A glutamate on a surface loop, offering both a negative charge and a short carbon stretch to lean against, was the most distinctive residue of this site. It belonged to a bacterial peptide-methionine (R)-S-oxide reductase, the target of a 113-residue nanobody. All structures and binding outcomes were evaluated in silico, and none was measured.

Target sequence: MANSTIKNDKYKKARGGRSKLLNISCADCGTHICLYQKDGPGILKRMYLDRISKSEYENQQNYSLTDIAQLTCPQCKSHLGTPIIYKKESRLAYRLFVGSVSKKTNKKD

Starting nanobody: EVQLVESGGGVVQPGGSLRLSCVASRIILRLDRVAWYRQTPGNQRDWLATIDTIGSTYYADSVKGRFTVSRDNAKNTVYLQMNSLRPEDTALYYCRDRKYNYWGQGTLVTVSS

Structure prediction before any mutation:
Amino acid sequence: MANSTIKNDKYKKARGGRSKLLNISCADCGTHICLYQKDGPGILKRMYLDRISKSEYENQQNYSLTDIAQLTCPQCKSHLGTPIIYKKESRLAYRLFVGSVSKKTNKKD
Amino acid sequence: EVQLVESGGGVVQPGGSLRLSCVASRIILRLDRVAWYRQTPGNQRDWLATIDTIGSTYYADSVKGRFTVSRDNAKNTVYLQMNSLRPEDTALYYCRDRKYNYWGQGTLVTVSS
Repeated sequence: MANSTIKNDKYKKARGGRSKLLNISCADCGTHICLYQKDGPGILKRMYLDRISKSEYENQQNYSLTDIAQLTCPQCKSHLGTPIIYKKESRLAYRLFVGSVSKKTNKKD
Repeated sequence: EVQLVESGGGVVQPGGSLRLSCVASRIILRLDRVAWYRQTPGNQRDWLATIDTIGSTYYADSVKGRFTVSRDNAKNTVYLQMNSLRPEDTALYYCRDRKYNYWGQGTLVTVSS
């Protein structure tokens, strides 16, 4: 039985209540970056730090913006995204460069 | 330029233990959040563990219960204690400062009978 990592909170509800778990990889070299909960439909433009898991990048959501380095691939060093504050929800996120990552839906229970 | 230095690698028998160290190469660099990784030839670099500045620790499932990350802030040093080592733990081990994205050159661990 697989453990669910889907967070059910106001951010998920604000986006229609549907979420997917995505395996995020570097588009240049294929190296795994993280497991990401994407709330709602649409193109993956941002990764909110509180939705990142199973990676070195988890547990950063309570730092200040200046404490978050650029998102780079640990293998090939490609620049994948830039830390930002999403002011509407007061959340830290990585704004992804277009085409910097590839995504694959993770199996649900 | 190399900003971090790993040490403590070597050859050990299965079931053995090693402690790796990660230090800054320059005195003025204070280690922030530090993560450990390993890599074998032909494979992706695997994240293993992270320690934050106040000592909270996080581990990949593959090493929970066997590896422990710790820090001594007075010495500006982060450690990786590796216990119950197995041949599949043979790899080049790296540390990374996650605030500045600094890396070391790695230290080799070989587990062989």

Numbering ran sequentially along each chain, without an antibody numbering scheme. The glutamate, target Glu56, initially met binder Arg96 in CDR3 and the framework residues Tyr37 and Trp47. Each variant was made from, and compared with, the best design so far, called the parent.

## Variant 1: D52N

Carrying D52N, the binder was predicted to bind far worse than the parent. Binder Asp52 in CDR2 had only grazed target Tyr63, and with its charge neutralized, no reliable complex emerged. So faint a contact did not explain the loss.

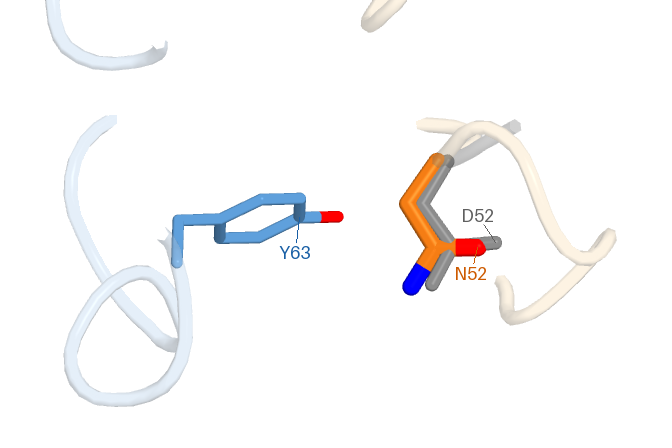
D52N overlaid on the parent's pose beside target Tyr63, with the old side chain gray, the new one orange and target residues blue. The close-ups each come from a single predicted structure, whose polar contacts are dashed; some don't hold up in repeat predictions, and the text doesn't count them.

## Variant 2: N101D

Introduced into the binder, N101D left the predicted affinity essentially conserved. In CDR3, Asn101 had hydrogen-bonded to the backbone of target Gln70, whereas Asp101 bonded to target Thr72. One polar contact apparently stood in for another, and the parent was kept.

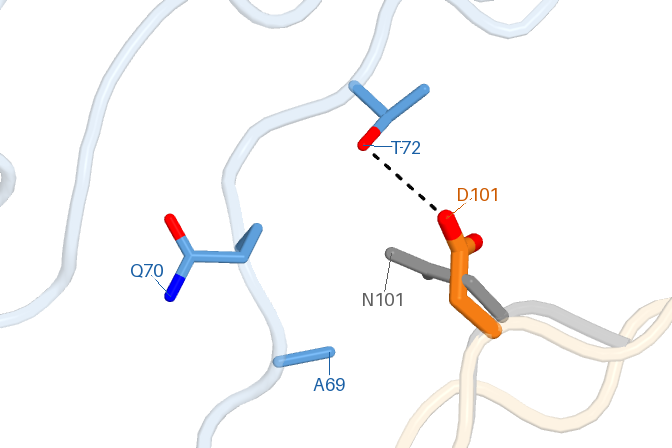
N101D with target Ala69, Gln70 and Thr72.

## Variant 3: D52G+K99D

Once D52G+K99D was made, the modelled grip was far looser than the parent's, with no dependable placement on the target. Binder Lys99 in CDR3 had formed a salt bridge with target Asp67, so an aspartate there could have turned attraction into repulsion. Removing the Asp52 side chain may also have mattered.

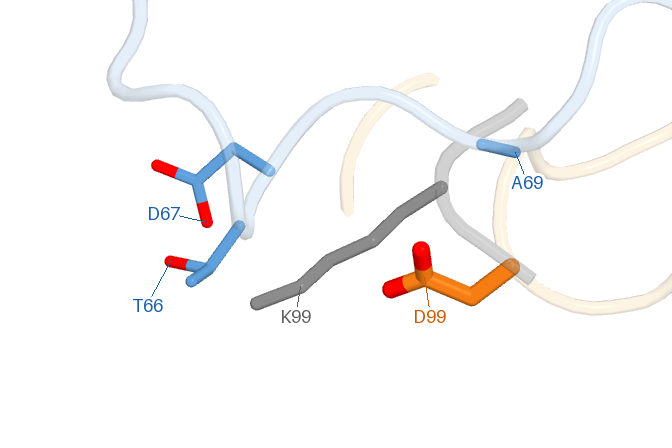
K99D overlaid on the parent's pose near target Thr66, Asp67 and Ala69.

## Variant 4: R98E+K99V

With R98E+K99V, predicted binding came out far weaker, and the binding mode was uncertain. Binder Arg98 in CDR3 had brushed target Glu56, Tyr57, Gln60 and Ala69. Glutamate there would have brought like charges together, while Val99 could not pair with target Asp67. Either might have been responsible.

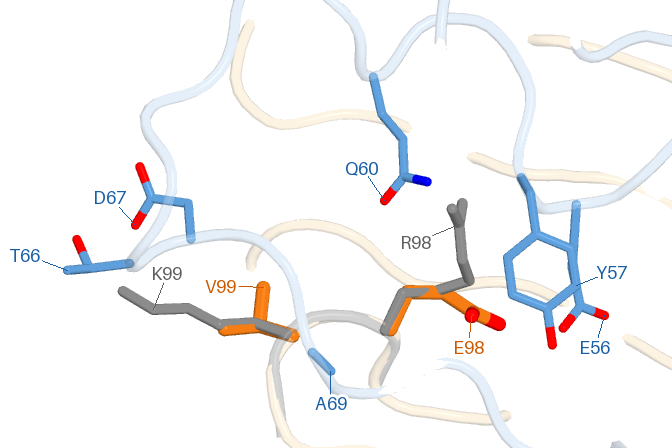
R98E+K99V overlaid on the parent's pose near target Glu56, Gln60, Asp67 and Ala69.

## Variant 5: R33Q+T53N

Carrying R33Q+T53N, the binder was predicted to bind better and became the parent. In CDR1, Arg33 had hydrogen-bonded to target Gln60 and the Asp67 backbone while resting against Tyr63. Gln33 kept only the backbone bond, and CDR2 position 53 made no lasting contact before or after. However, binder Asp52 now settled against target Tyr63, and binder Arg98 against target Ala69. Closer seating may have helped, though neither substitution could be credited alone.

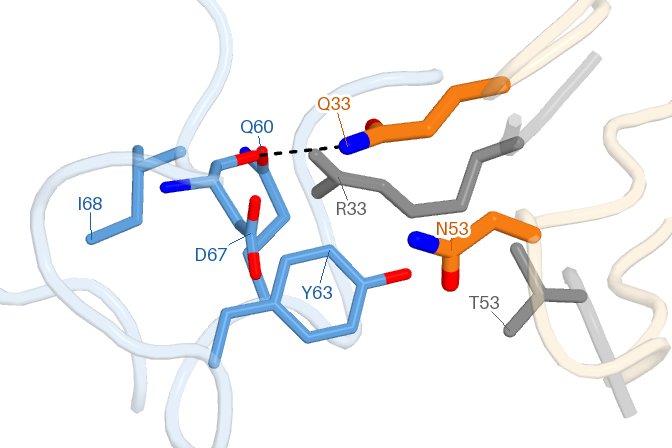
R33Q+T53N with target Gln60, Tyr63, Asp67 and Ile68.

## Variant 6: Q33V+K99H

Introduced into the binder, Q33V+K99H compromised the predicted affinity. Valine has no side-chain hydrogen-bond donor, and histidine is shorter than lysine and mostly neutral. Both the bond to the backbone of target Asp67 and the salt bridge to its side chain disappeared. New contacts elsewhere, including binder Ala35 against target Glu56, apparently did not compensate.

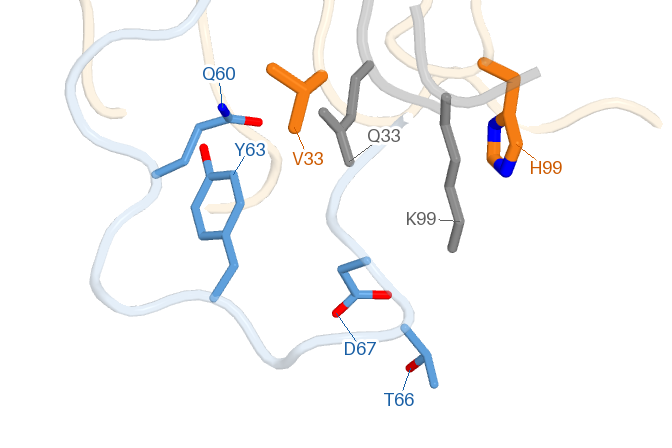
Q33V+K99H with target Gln60, Tyr63, Thr66 and Asp67.

## Variant 7: Q33N+R96E

Once Q33N+R96E was made, the binder was expected to hold the target far more loosely, and it could not be docked convincingly. Binder Arg96 had formed a salt bridge with target Glu56 and a hydrogen bond with Tyr57. Charge reversal was the obvious suspect, although the amide that reached the backbone of target Asp67 was shortened too.

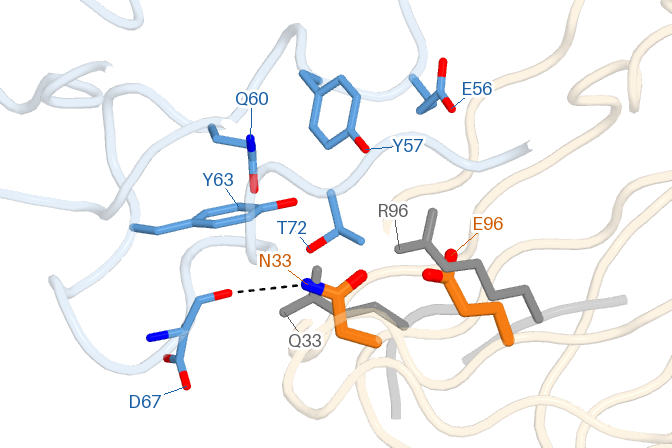
Q33N+R96E with target Glu56, Tyr57, Asp67 and Thr72.

## Variant 8: R30G+Y58N

With R30G+Y58N, predicted binding came out stronger, and both substitutions were carried forward. CDR1 position 30 had no persistent contact in either form. In CDR2, Tyr58 had leaned on target Asn59, and the smaller Asn58 met both Glu58 and Asn59 of the target. Binder Gln44 and Arg98 also gained hydrogen bonds, to the target's His32 backbone and Tyr63 respectively. A compact amide may have suited this polar stretch, but the glycine could also have contributed.

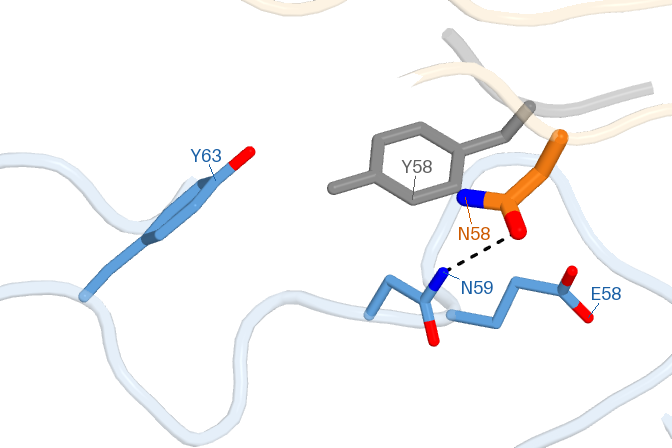
Y58N with target Glu58, Asn59 and Tyr63.

## Variant 9: N58E+R96K

Carrying N58E+R96K, the binder was predicted to bind far worse, with no trustworthy complex. The new glutamate would have faced the target's own Glu58. Lys96 preserved the charge but lacked the branched guanidinium with which arginine had joined target Glu56, Tyr57 and Thr72. The two effects could not be separated.

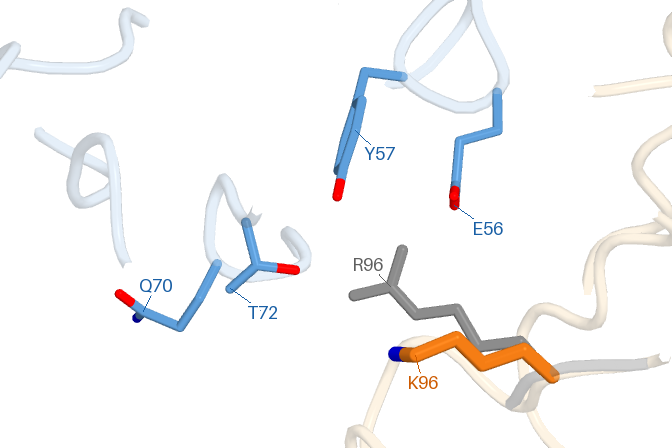
R96K overlaid on the parent's pose near target Glu56, Tyr57, Gln70 and Thr72.

## Variant 10: Q33R+N58Y

Introduced into the binder, Q33R+N58Y severely compromised the predicted affinity and left the pose unresolved. It replaced the amides facing target Asp67, Glu58 and Asn59 with the bulkier starting residues. Those had been accommodated originally, so size alone was no explanation. Their effect may have depended on binder Gly30 and Asn53, acquired since.

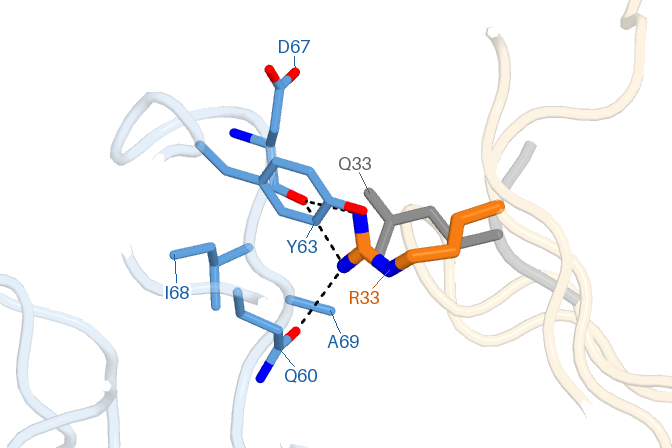
Q33R with target Gln60, Tyr63 and Asp67.

## Variant 11: D52N+R98K

Once D52N+R98K was made, the computed grip loosened sharply and no clear binding mode remained. In the parent, Asp52 hydrogen-bonded to target Tyr63, while Arg98 bonded to Tyr63 and the Glu56 backbone and lay against Gln60 and Ala69. Since D52N had been very costly alone, this result said little about lysine.

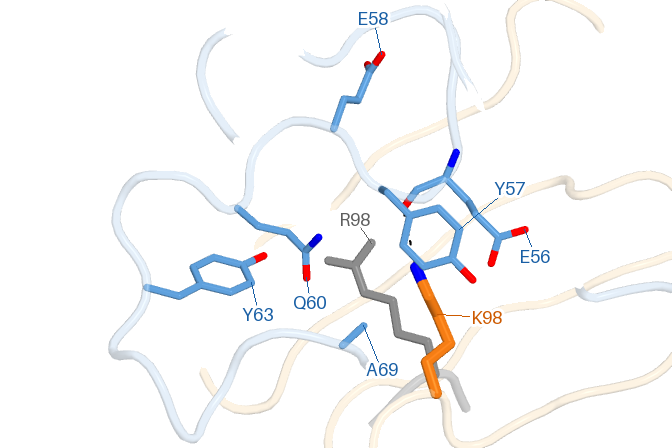
R98K with target Glu56, Gln60, Tyr63 and Ala69.

## Variant 12: A35K+R98W

With A35K+R98W, predicted binding came out far weaker, without a credible complex. The small Ala35 in CDR1 had sat against target Glu56, which binder Arg98 also approached. Lysine offered a complementary charge, but a long chain and a rigid indole together may have overcrowded the space.

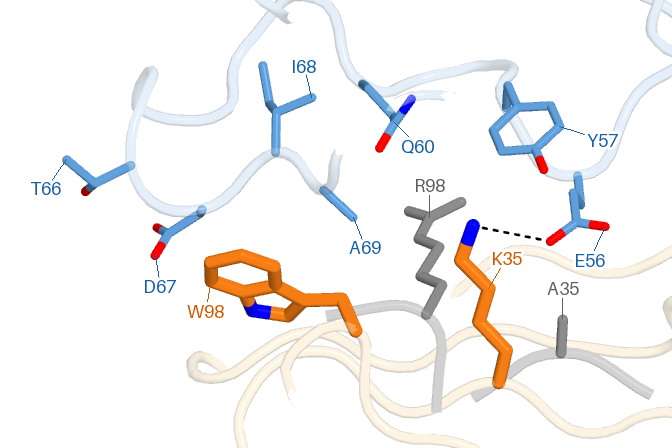
A35K+R98W with target Glu56, Tyr57, Gln60 and Ala69.

## Variant 13: Q33N+R98Q

Carrying Q33N+R98Q, the binder was predicted to bind far worse. Asn33 still reached the backbone of target Asp67. Gln98 stayed against target Ala69 and gained a main-chain hydrogen bond with Gln70, but gave up arginine's contacts with Glu56, Gln60 and Tyr63. Binder Asp32 also came close to the like-charged target Asp67. These changes seemingly outweighed new bonds from binder Arg96 and Lys99 to the target's backbone.

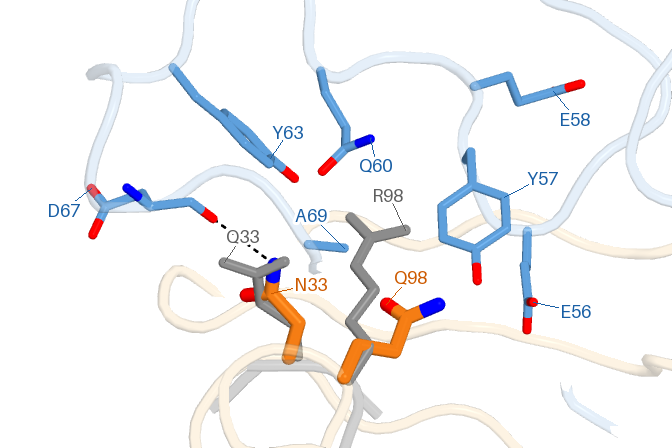
Q33N+R98Q with target Glu56, Tyr63, Asp67 and Ala69.

## Variant 14: R96K+N101Y

Introduced into the binder, R96K+N101Y greatly reduced the predicted affinity, and no reliable arrangement was found. Binder Asn101 had only skimmed target Thr72, though a ring might have crowded it. Sharing R96K with variant 9 suggested, without proving it, that charge alone could not replace arginine's network around target Glu56.

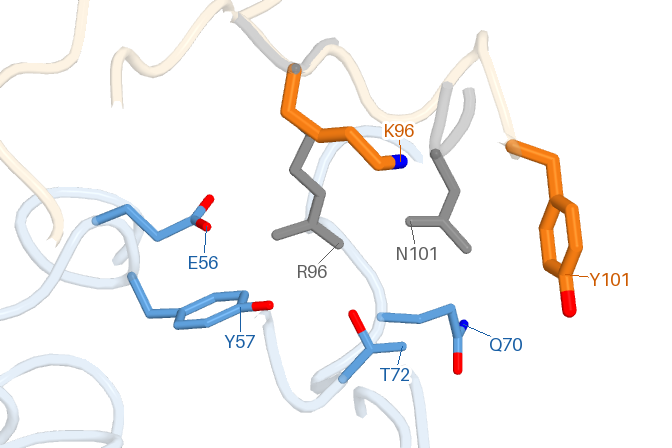
R96K+N101Y overlaid on the parent's pose near target Glu56, Tyr57, Gln70 and Thr72.

## Variant 15: T50N+N58K

Once T50N+N58K was made, the modelled grip was looser than the parent's. In CDR2, Asn50 turned threonine's glancing contact with target Glu56 into a hydrogen bond to its backbone, and Lys58 formed a salt bridge with target Glu58 while leaving Asn59. Yet binder Gln39, Gln44 and Trp47 lost contacts with target Gln75, His32 and Ser55 respectively, and binder Asp32 neared target Asp67. Local gains appeared to unsettle the wider interface.

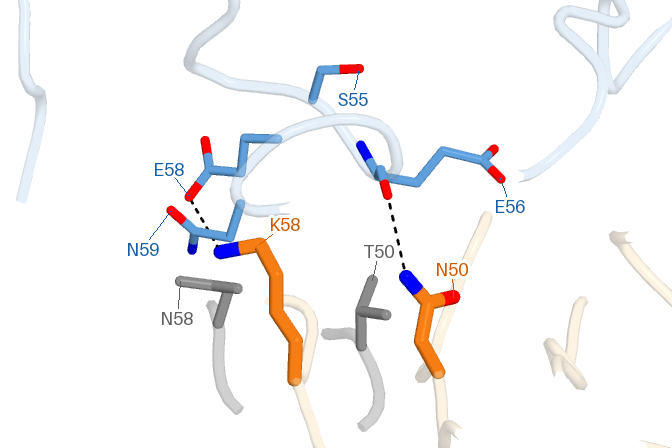
T50N+N58K with target Ser55, Glu56, Glu58 and Asn59.

## Variant 16: Q33R+K99R

With Q33R+K99R, predicted binding came out far weaker, and the binder's placement was uncertain. Both original side chains had engaged target Asp67. Arginine could in principle have done so too, but a pair of bulky cations may have competed for room.

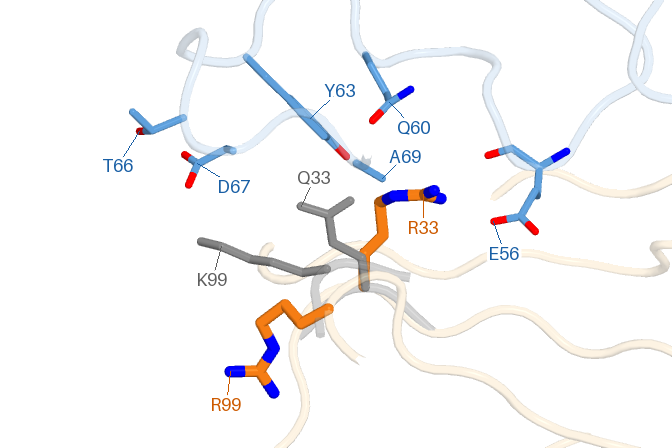
Q33R+K99R overlaid on the parent's pose near target Tyr63, Thr66 and Asp67.

## Variant 17: R96L+R98W

Carrying R96L+R98W, the binder was predicted to bind far worse and lacked a convincing pose. Both CDR3 arginines beside target Glu56 were gone. Leu96 could supply neither the salt bridge nor the hydrogen bonds to target Tyr57 and Thr72, and Trp98 may again have been too bulky.

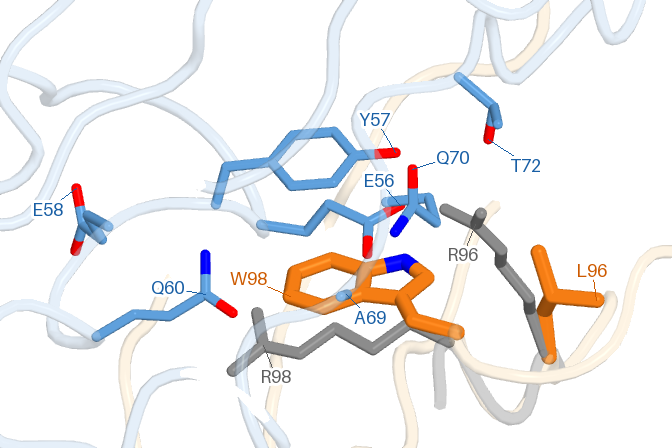
R96L+R98W overlaid on the parent's pose near target Glu56, Tyr57, Ala69 and Thr72.

## Variant 18: R98L

Introduced into the binder, R98L greatly improved the predicted affinity and gave a new parent. Leucine surrendered arginine's side-chain hydrogen bonds and its contact with target Gln60. Instead it nestled against target Glu56 and Ala69 and made a main-chain hydrogen bond with Gln70. Binder Gln33 gained contact with target Tyr63 and binder Arg96 with the Gln70 backbone, although binder Arg45 approached the like-charged target Lys77.

Variant 13 had also made these bonds to Gln70, so they were probably insufficient alone. The likelier advantage was a medium-sized hydrocarbon fitting between the target's alanine and the carbon stretch of its glutamate.

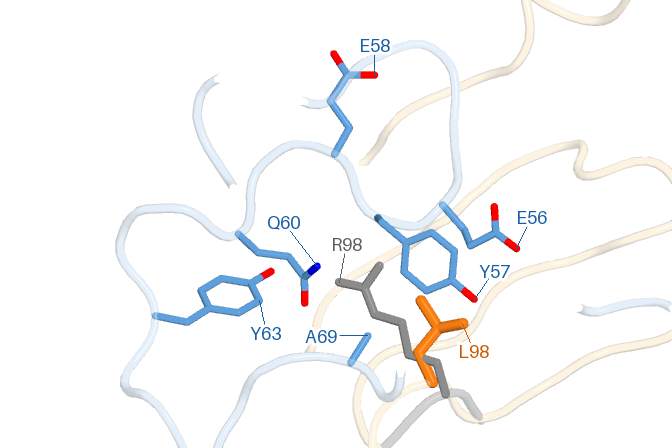
R98L with target Glu56, Gln60, Tyr63 and Ala69.

## Variant 19: Q33M+L98N

Once Q33M+L98N was made, the binder was expected to grip far more loosely than the parent. Met33 still touched target Tyr63 but lost the hydrogen bond to the Asp67 backbone. Asn98 kept target Ala69 and the main-chain bond with Gln70 but no longer lay against Glu56, and binder Arg96 lost its bond to Gln70. Each position seemed to have received the polarity that suited the other.

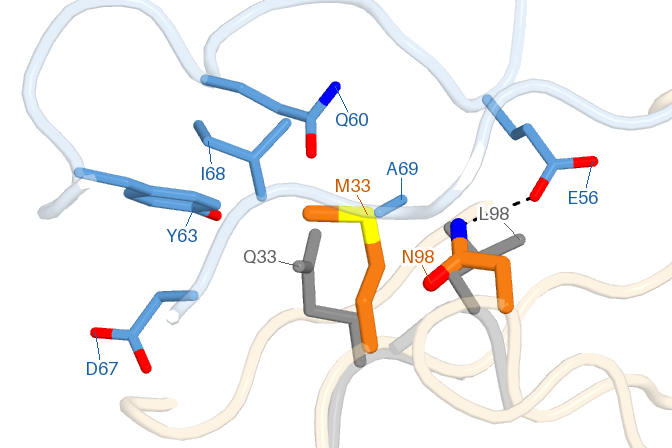
Q33M+L98N with target Glu56, Tyr63, Asp67 and Ala69.

## What the target asked of a binder

The best design was variant 18, which carried R30G+R33Q+T53N+Y58N+R98L. It had a confidently modelled interface and was predicted to bind far better than the starting nanobody.

Final nanobody: EVQLVESGGGVVQPGGSLRLSCVASRIILGLDQVAWYRQTPGNQRDWLATIDNIGSTNYADSVKGRFTVSRDNAKNTVYLQMNSLRPEDTALYYCRDLKYNYWGQGTLVTVSS

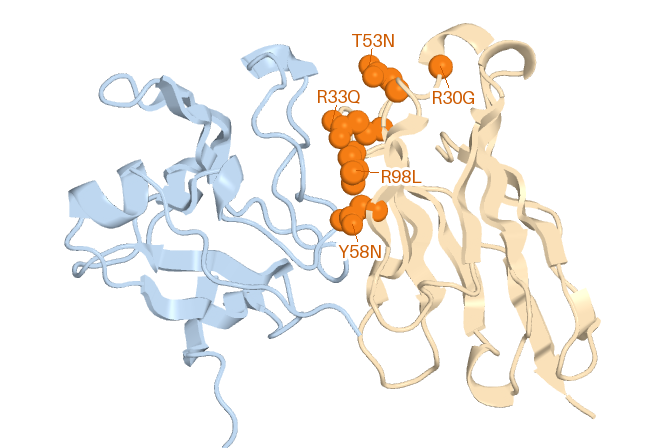
The final complex, with the target pale blue, the binder pale orange and side chains that differ from the start as orange spheres.

Around target Glu56, the predictions favored a division of labor. Binder Arg96 supplied charge and hydrogen bonds extending to target Tyr57, Gln70 and Thr72, while Leu98 supplied nonpolar packing. At target Asp67, they favored binder Gln33 for the backbone and Lys99 for the carboxylate. They also favored Asp52 beside target Tyr63 and a small amide at binder position 58, while position 101 accepted asparagine or aspartate. Of these preferences, only those at 52, 98 and 101 were tested by single substitutions.

The framework, never substituted, completed the interface. Binder Tyr37 and Trp47 flanked target Glu56, Asp61 paired with target Lys54, and Gln39, Arg45 and Trp103 met the target loop from Pro74 to Lys77.

The predictions argued against neutralizing binder Asp52 and, more tentatively, against replacing Arg96 or Lys99 even with another cation, placing acids opposite the target's acids, crowding positions 35 and 98, or removing the hydrogen-bond donor at 33. They favored side chains whose size and polarity fitted the site while leaving the surrounding contacts intact.